# Shaping a minibinder for a nuclease-like protein from Bosea sp. 124

A tryptophan sits on a strand of this target site, beside a leucine and near a helix of leucine, alanine and polar side chains. The target is a nuclease-like protein from Bosea sp. 124, possibly a single domain of it, and the binder is a helical minibinder of 63 residues.

Target sequence: MVERVVAHLPVLQENIALAPPFQIINGQSFSNAELSMRLAAISGPERDAVCVADNGDLWACGLAARATLSNLIQTTALNCDAVAGPRRHVEGSCRLPDKASLAARLVALGFARPAQPGHFEVELTEARRHRRGLWNGDWTVRAASPSFVAGQTLPSQASVP

Starting binder: MKKIFKKIEKLFKGFDDELGKSFLKSYKKIYENFKYPDEQFEKDFLEAAKYHVKLYKKYKRKR

Predicted complex (target, then binder):
Amino acid sequence: MVERVVAHLPVLQENIALAPPFQIINGQSFSNAELSMRLAAISGPERDAVCVADNGDLWACGLAARATLSNLIQTTALNCDAVAGPRRHVEGSCRLPDKASLAARLVALGFARPAQPGHFEVELTEARRHRRGLWNGDWTVRAASPSFVAGQTLPSQASVP
Amino acid sequence: MKKIFKKIEKLFKGFDDELGKSFLKSYKKIYENFKYPDEQFEKDFLEAAKYHVKLYKKYKRKR
Repeated sequence: MVERVVAHLPVLQENIALAPPFQIINGQSFSNAELSMRLAAISGPERDAVCVADNGDLWACGLAARATLSNLIQTTALNCDAVAGPRRHVEGSCRLPDKASLAARLVALGFARPAQPGHFEVELTEARRHRRGLWNGDWTVRAASPSFVAGQTLPSQASVP
Repeated sequence: MKKIFKKIEKLFKGFDDELGKSFLKSYKKIYENFKYPDEQFEKDFLEAAKYHVKLYKKYKRKR
């Protein structure tokens, strides 16, 4: 059996048009009938995450992030660049009709943060300064148990850099 | 919309402290601001509320 070396290399596809209806998976990923998109270069809360606000209130920040993404894209055609992964899962960047980066918009709203330094710095600064989204509480994801609180955050929630 | 929120309120029934009230308030705010609810979102919304109730009960017992 001959393995295809090309199938192991990621292939960037540009200017992919994605259209609703979308299934919103969490605040950083969504799918339609053709593929599942994970937005590159950002991280954010898992779907079921709970956060602590500045005033000590608990809030369902994972659902808020999911709703925020839905509100931005559910009636909108997107233009995306993506790298294919297994089972029609792709990772990429998408642009809204006004040409703005979808990921940058999420960072500006405080529902995502850059995965690496140098990306979305203007948007991150704005979100922090105005205490938007998860920055209301300084990106504090609540631990589920006292032993966890004493030693570590949950791995998925601890993805907050 | 109103039916799913009543199910969530039922899950928080008896949770009258500040923590329980803040969870319920956050679910109300999210749902009121959500433009495009569908069947899958409402299912996930309820599932997340059940998870948060479990967290709340663990917190209360530790007191």

All structures and binding outcomes here are computed, not measured.

Initially, the binder's second helix lies along target Asp57 to Ala64, the following loop meets target Ala67 to Thr75, and the third helix faces target Arg47, Asp48, Leu63 and Arg66. Each design is built from and compared with the best design so far, beginning with the starting binder.

## Design 1

Problem: Is D44E a good or bad idea for binding?

Solution: Neither, really; predicted binding holds steady. On the binder's third helix, glutamate keeps the salt bridges that aspartate makes with target Arg47 and Arg66, so its extra length seems to add little. Asp44 stays.

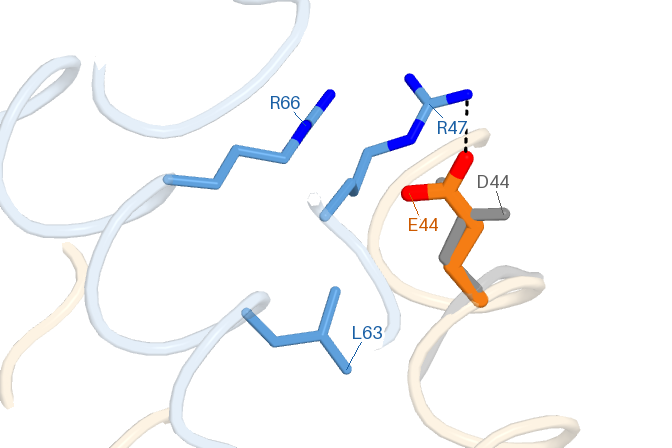
D44E near target Arg47, Leu63 and Arg66 (blue), with the old side chain gray, the new one orange and the old binder laid onto the new pose. Each close-up shows one of several predicted models, with close polar atoms joined by dashes; a bond that most other predictions lack is treated as absent in the text.

## Design 2

Problem: Do Q40D and F45L together leave binding unchanged?

Solution: Yes, essentially unchanged in the model. On the third helix, binder Asp40 loses glutamine's faint contact with target Arg66, while Leu45 meets target Leu63 as phenylalanine does. Binder Lys25 gains a salt bridge with target Asp57, but with no net benefit, the pair is dropped.

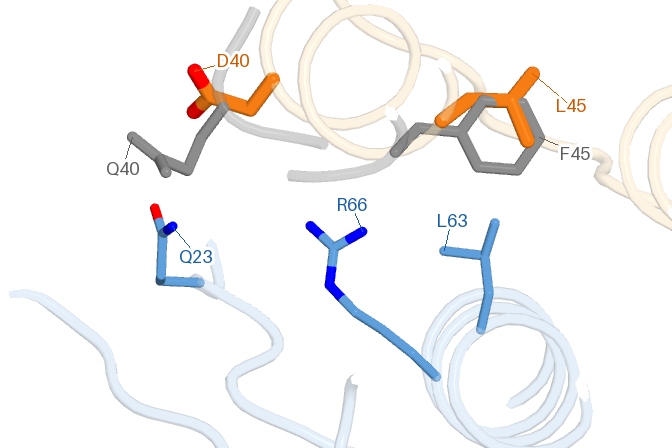
Q40D and F45L with target Gln23, Leu63 and Arg66.

## Design 3

Problem: How would you describe the impact of Y27F on binding?

Solution: Negligible, by prediction. Without its hydroxyl, this second-helix ring keeps target Ala60 but leaves Leu63. Binder Ser22 and Ser26 lose hydrogen bonds to the target backbone, perhaps offset by new packing against target Ser70 and Val50. Tyr27 stays.

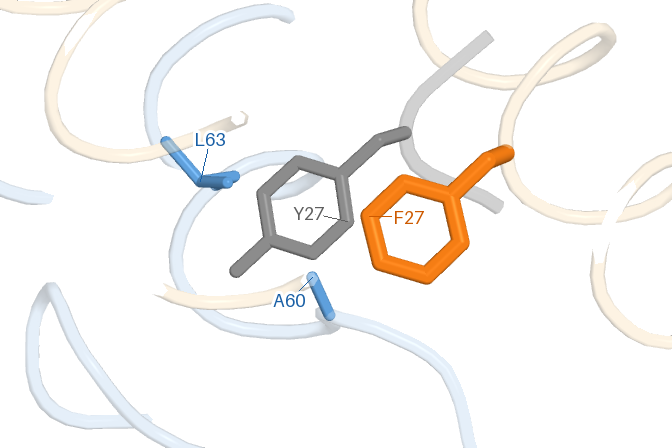
Y27F beside target Ala60 and Leu63.

## Design 4

Problem: Is the F45Y variant a gain or a loss for binding?

Solution: Seemingly neither; the prediction is a wash. Either ring rests against target Leu63, and the added hydroxyl finds no partner on the target. The substitution is not kept.

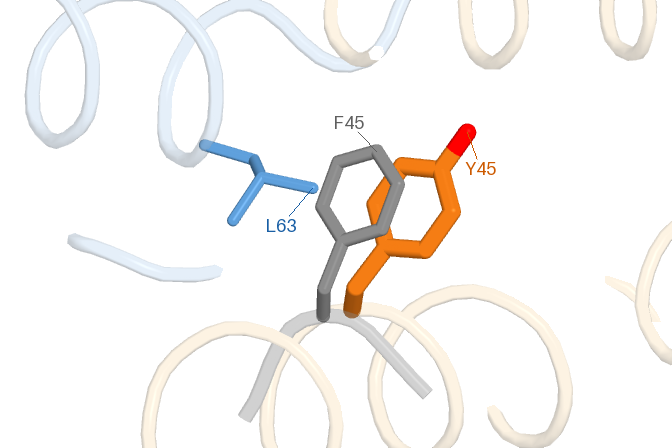
F45Y beside target Leu63.

## Design 5

Problem: With F34V, does the binder become less sticky toward the target?

Solution: No, it is predicted to become stickier. In the binder's loop, Phe34 lies against target Ala67 and Ser70, whereas valine only grazes Ala67 and Asn71. Binder Tyr36 gains a hydrogen bond to target Thr75, suggesting that a smaller side chain lets the loop settle better. F34V is carried forward.

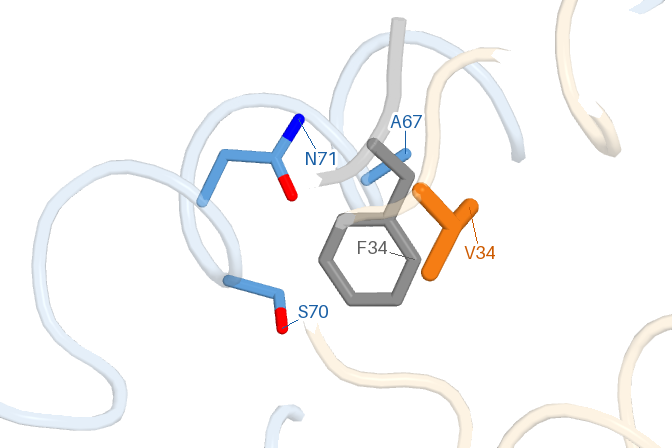
F34V with target Ala67, Ser70 and Asn71.

## Design 6

Problem: L19K: good idea or bad idea for binding?

Solution: Neither; computed binding stays level. Lysine's long hydrocarbon stem can stand in for this second-helix leucine against target Leu58. It also hydrogen-bonds to the backbone of target Gly56, without evident benefit. Leu19 stays.

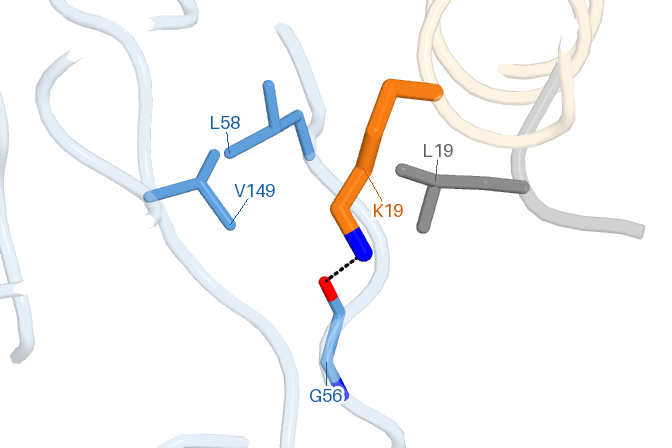
L19K with target Gly56, Leu58 and Val149.

## Design 7

Problem: Does K62S leave binding unchanged?

Solution: Yes, the prediction is about the same. Near the binder's C-terminus, neither lysine nor serine holds a contact with the target. The hydrogen bond from binder Tyr36 to target Thr75 disappears, so that bond alone probably does not explain Design 5. Lys62 stays.

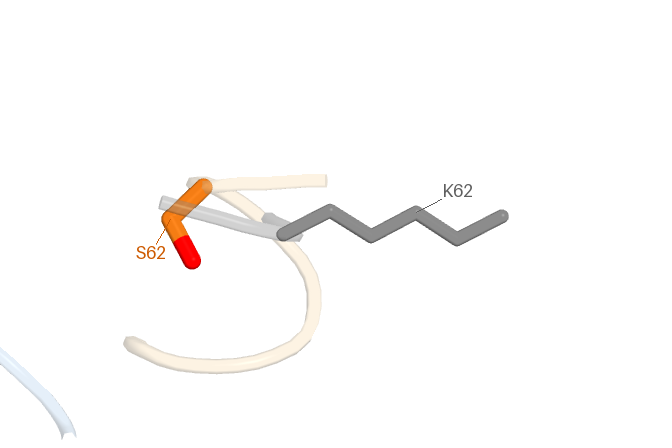
K62S, with the old binder laid onto the new pose and no target residue near enough to draw.

## Design 8

Problem: What is the impact of S26G with V34I on binding?

Solution: Strongly negative, by prediction. Binder Ser26, on the second helix, rests against target Trp59 and hydrogen-bonds to the backbone of Ala60. Glycine does neither and tends to destabilize helices. Binder Ile34 packs against target Ala67, while contacts with target Arg47, Asp48 and Thr75 are lost elsewhere. Removing the serine is a plausible cause, but the substitutions are not tested separately. Both are dropped.

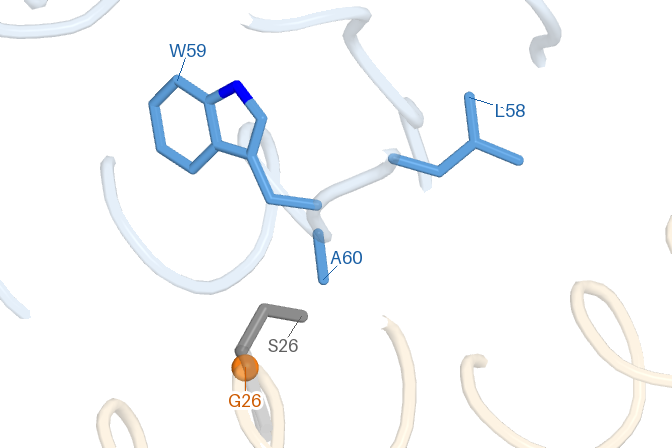
S26G with target Leu58, Trp59 and Ala60.

## Design 9

Problem: Would you call F41Q a gain or a loss for binding?

Solution: A predicted loss. Binder Phe41, on the third helix, lies against target Arg66, whereas glutamine merely brushes target Ser70, and the hydrogen bond to target Thr75 goes too. A broad ring probably offers a better packing surface than a flexible amide. Phe41 stays.

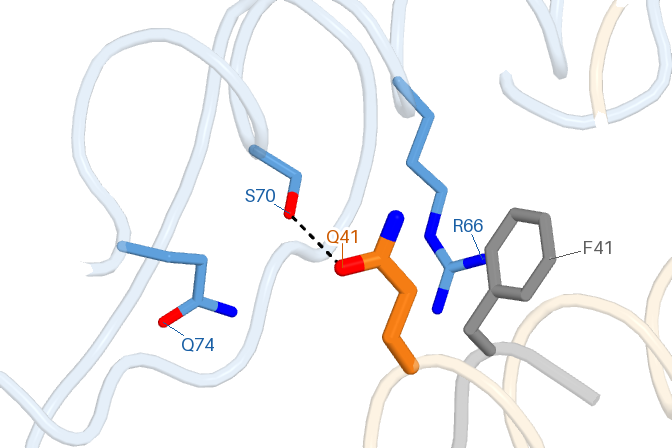
F41Q with target Arg66, Ser70 and Gln74.

## Design 10

Problem: With F23H and K35V, does the binder become less sticky?

Solution: Yes, far less sticky in the model. Beforehand, binder Phe23 on the second helix covers target Val50 and Leu58, and binder Lys35 in the loop meets target Asn71 through packing and a backbone hydrogen bond. The variant cannot be placed reliably, so its contacts are unknown. Polar histidine may suit that greasy patch poorly, but either substitution could be responsible. Neither is kept.

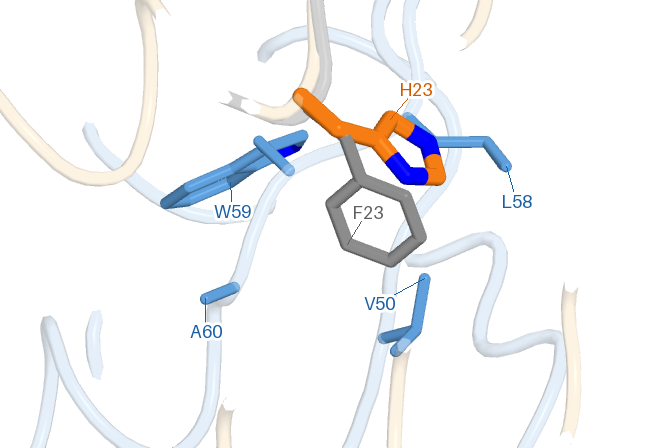
F23H, laid onto the earlier design's pose, with target Val50, Leu58, Trp59 and Ala60.

## Design 11

Problem: Is H52V a good or bad idea for binding?

Solution: A bad idea; predicted binding drops. Binder His52, on the third helix, touches target Val50 and hydrogen-bonds to the backbone of Asp48. Valine keeps the packing, but its side chain cannot form that bond, which likely explains the drop. A new bond from binder Tyr51 to the backbone of target Ala144 does not compensate. His52 stays.

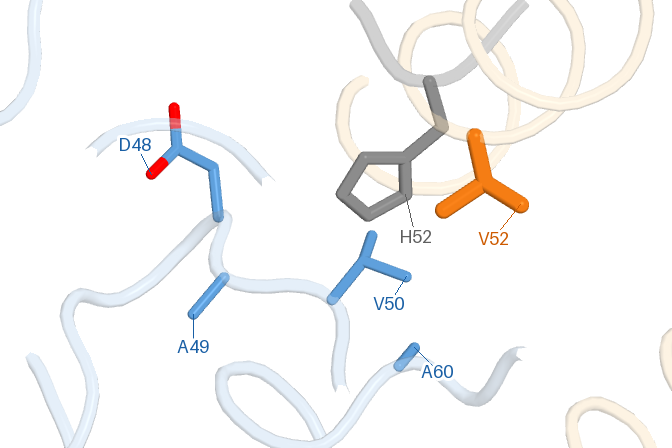
H52V with target Asp48, Ala49, Val50 and Ala60.

## Design 12

Problem: Does F23L leave binding unchanged?

Solution: No, predicted binding goes up. Leucine keeps the ring's contacts with target Val50 and Leu58 and adds Trp59 and Ala60, while binder His52 and Leu55 reach target Phe148. A smaller, still hydrophobic side chain may let the helix sit closer to the strand. F23L joins F34V in the best design so far.

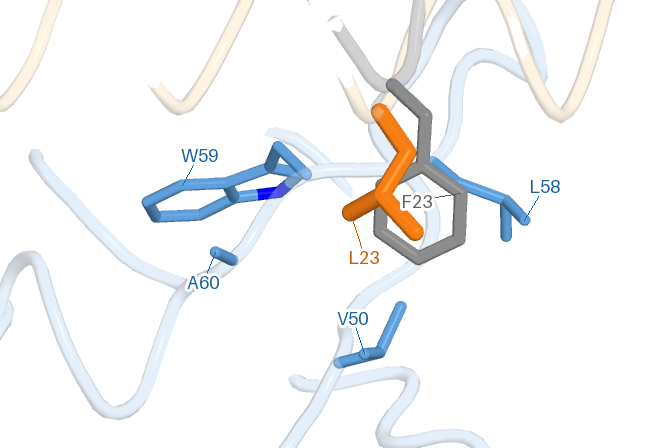
F23L with target Val50, Leu58, Trp59 and Ala60.

## Design 13

Problem: How would you describe the impact of F45L on its own?

Solution: Positive, by prediction. Leucine preserves the contact with target Leu63. Elsewhere, binder Leu23 gains a backbone-to-backbone hydrogen bond with target Leu58, binder Leu55 meets target Ala144, and binder Tyr59 leaves target Ser145. In Design 2, F45L comes with Q40D and without F34V or F23L, so its benefit seems to depend on context. It is now carried forward.

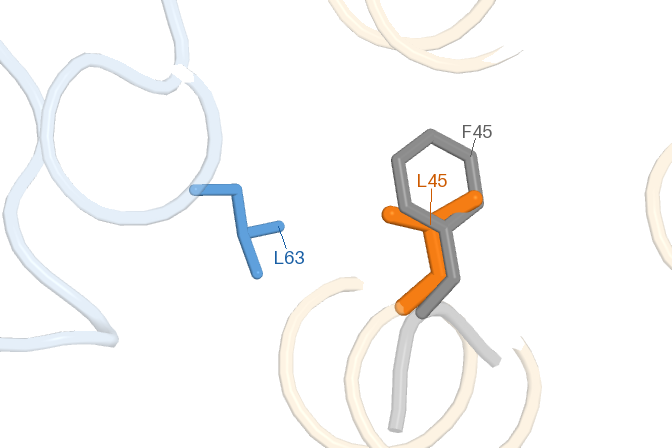
F45L beside target Leu63.

## Design 14

Problem: Is I4V with V34M a gain or a loss for binding?

Solution: A loss, as modelled. Binder position 4, on the first helix, makes no lasting target contact either way. Met34 sits more fully against target Ala67 than valine does, but binder Asp44 and Leu45 stop packing against target Arg47 and Leu63, respectively. Bulk in the loop may shift the third helix, although I4V cannot be excluded. Both are dropped.

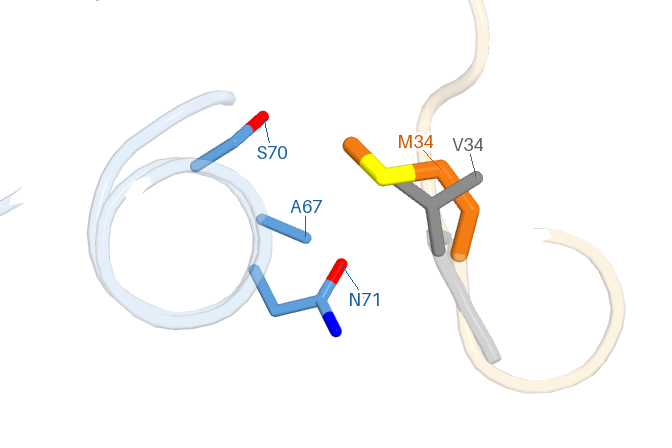
V34M with target Ala67, Ser70 and Asn71.

## Design 15

Problem: Does S22I make the binder less sticky toward the target?

Solution: Yes, it is predicted to be much less sticky. On the second helix, isoleucine still touches target Asp57 but lacks serine's hydrogen bond to the backbone of Leu58. Binder Leu23 loses its own bond to that backbone and its contact with target Val50, and binder Glu47 loses its salt bridge with target Arg47. This close approach appears to need a small, polar side chain. Ser22 stays.

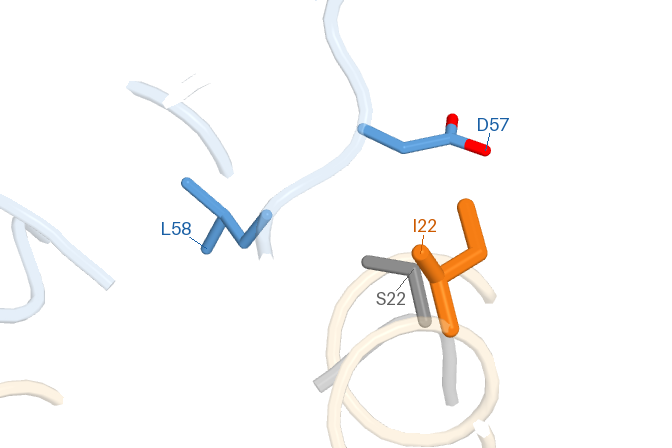
S22I with target Asp57 and Leu58, the old binder laid onto the new pose.

## Design 16

Problem: L23I: good idea or bad idea for binding?

Solution: A bad idea; computed binding falls sharply. Binder Leu23 nestles among target Val50, Leu58, Trp59 and Ala60, whereas isoleucine holds none of them, and contacts with target Asp57 and Arg47 suffer too. The two residues are isomers, so shape is the likely cause: isoleucine branches next to the backbone, leucine one carbon farther out. Leu23 stays.

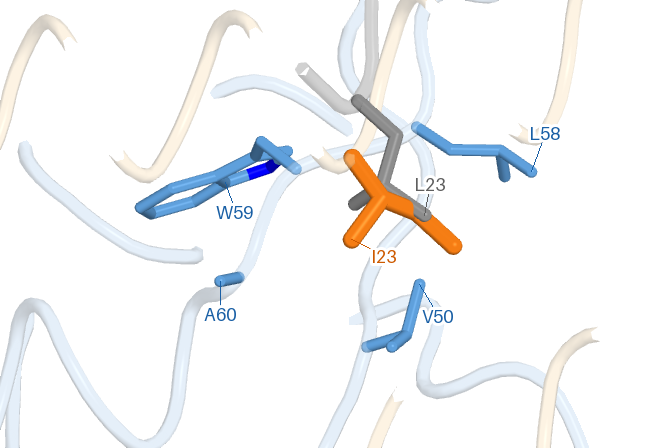
L23I with target Val50, Leu58, Trp59 and Ala60.

## Design 17

Problem: Do D44F and A48L together leave binding unchanged?

Solution: No, modelled binding rises. On the third helix, Phe44 gives up aspartate's salt bridges and lies against target Arg47, Leu63 and Arg66. Binder Leu48 keeps alanine's contact with target Leu63 and adds target Asp48. Binder Gln40 now touches target Gln23 and hydrogen-bonds to target Arg66 and the Ile24 backbone.

Binder Glu47 loses its salt bridge, Leu23 its backbone bond, and Phe41 its contact with target Arg66. Broader nonpolar coverage may outweigh these losses, since arginines offer packing surface as well as charge. Neither substitution can be credited alone, and both are carried forward.

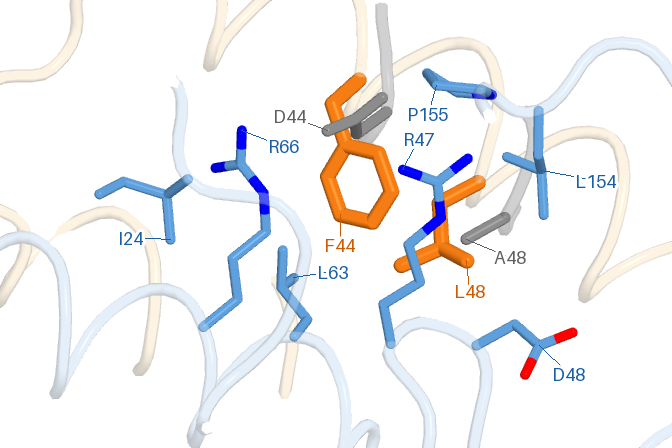
D44F and A48L with target residues including Ile24, Arg47, Asp48, Leu63 and Arg66.

## Design 18

Problem: What impact does S22K have on binding?

Solution: A strongly negative one, by prediction. Binder Ser22 touches target Asp57 and bonds to the Leu58 backbone, but the lysine variant yields no trustworthy arrangement to compare. Although lysine could in principle pair with the aspartate, it is probably too large here, as isoleucine seems to be. Ser22 stays.

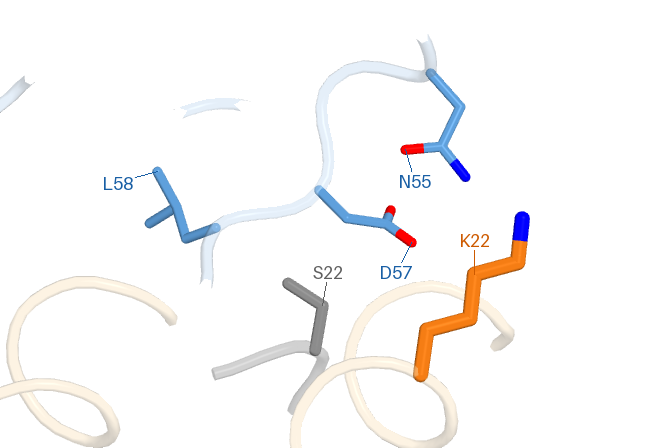
S22K with target Asn55, Asp57 and Leu58.

## What this target wants from a binder

The overall best is Design 17, which carries F23L, F34V, D44F, F45L and A48L and is predicted to bind far better than the starting binder.

Final binder: MKKIFKKIEKLFKGFDDELGKSLLKSYKKIYENVKYPDEQFEKFLLELAKYHVKLYKKYKRKR

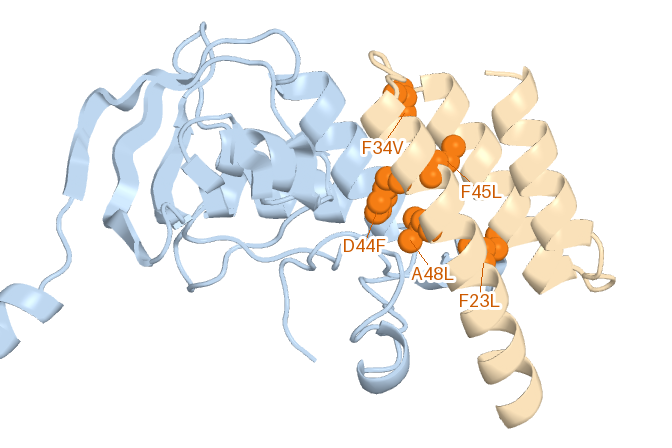
The whole final complex, with the target pale blue, the binder pale orange and side chains that differ from the start as orange spheres.

Along the target's Trp59 strand, the predictions favor small hydrogen-bonding serines at binder positions 22 and 26, with leucine at 23. They disfavor bulky residues at 22 and isoleucine at 23. Glycine at 26 and histidine at 23 also look risky, though each appears only in a pair.

Around target Leu63 and the nearby arginines, the predictions favor a hydrophobic binder face of Phe41, Leu45 and the pair Phe44 and Leu48, even at the cost of salt bridges. Binder His52 adds a hydrogen bond to the target backbone. Glutamine at 41 and valine at 52 both weaken predicted binding.

In the binder's loop, Lys35 and Tyr36 hold target Asn71 and its neighbors, and the predictions favor a compact valine at 34 over a larger side chain that touches more of the target.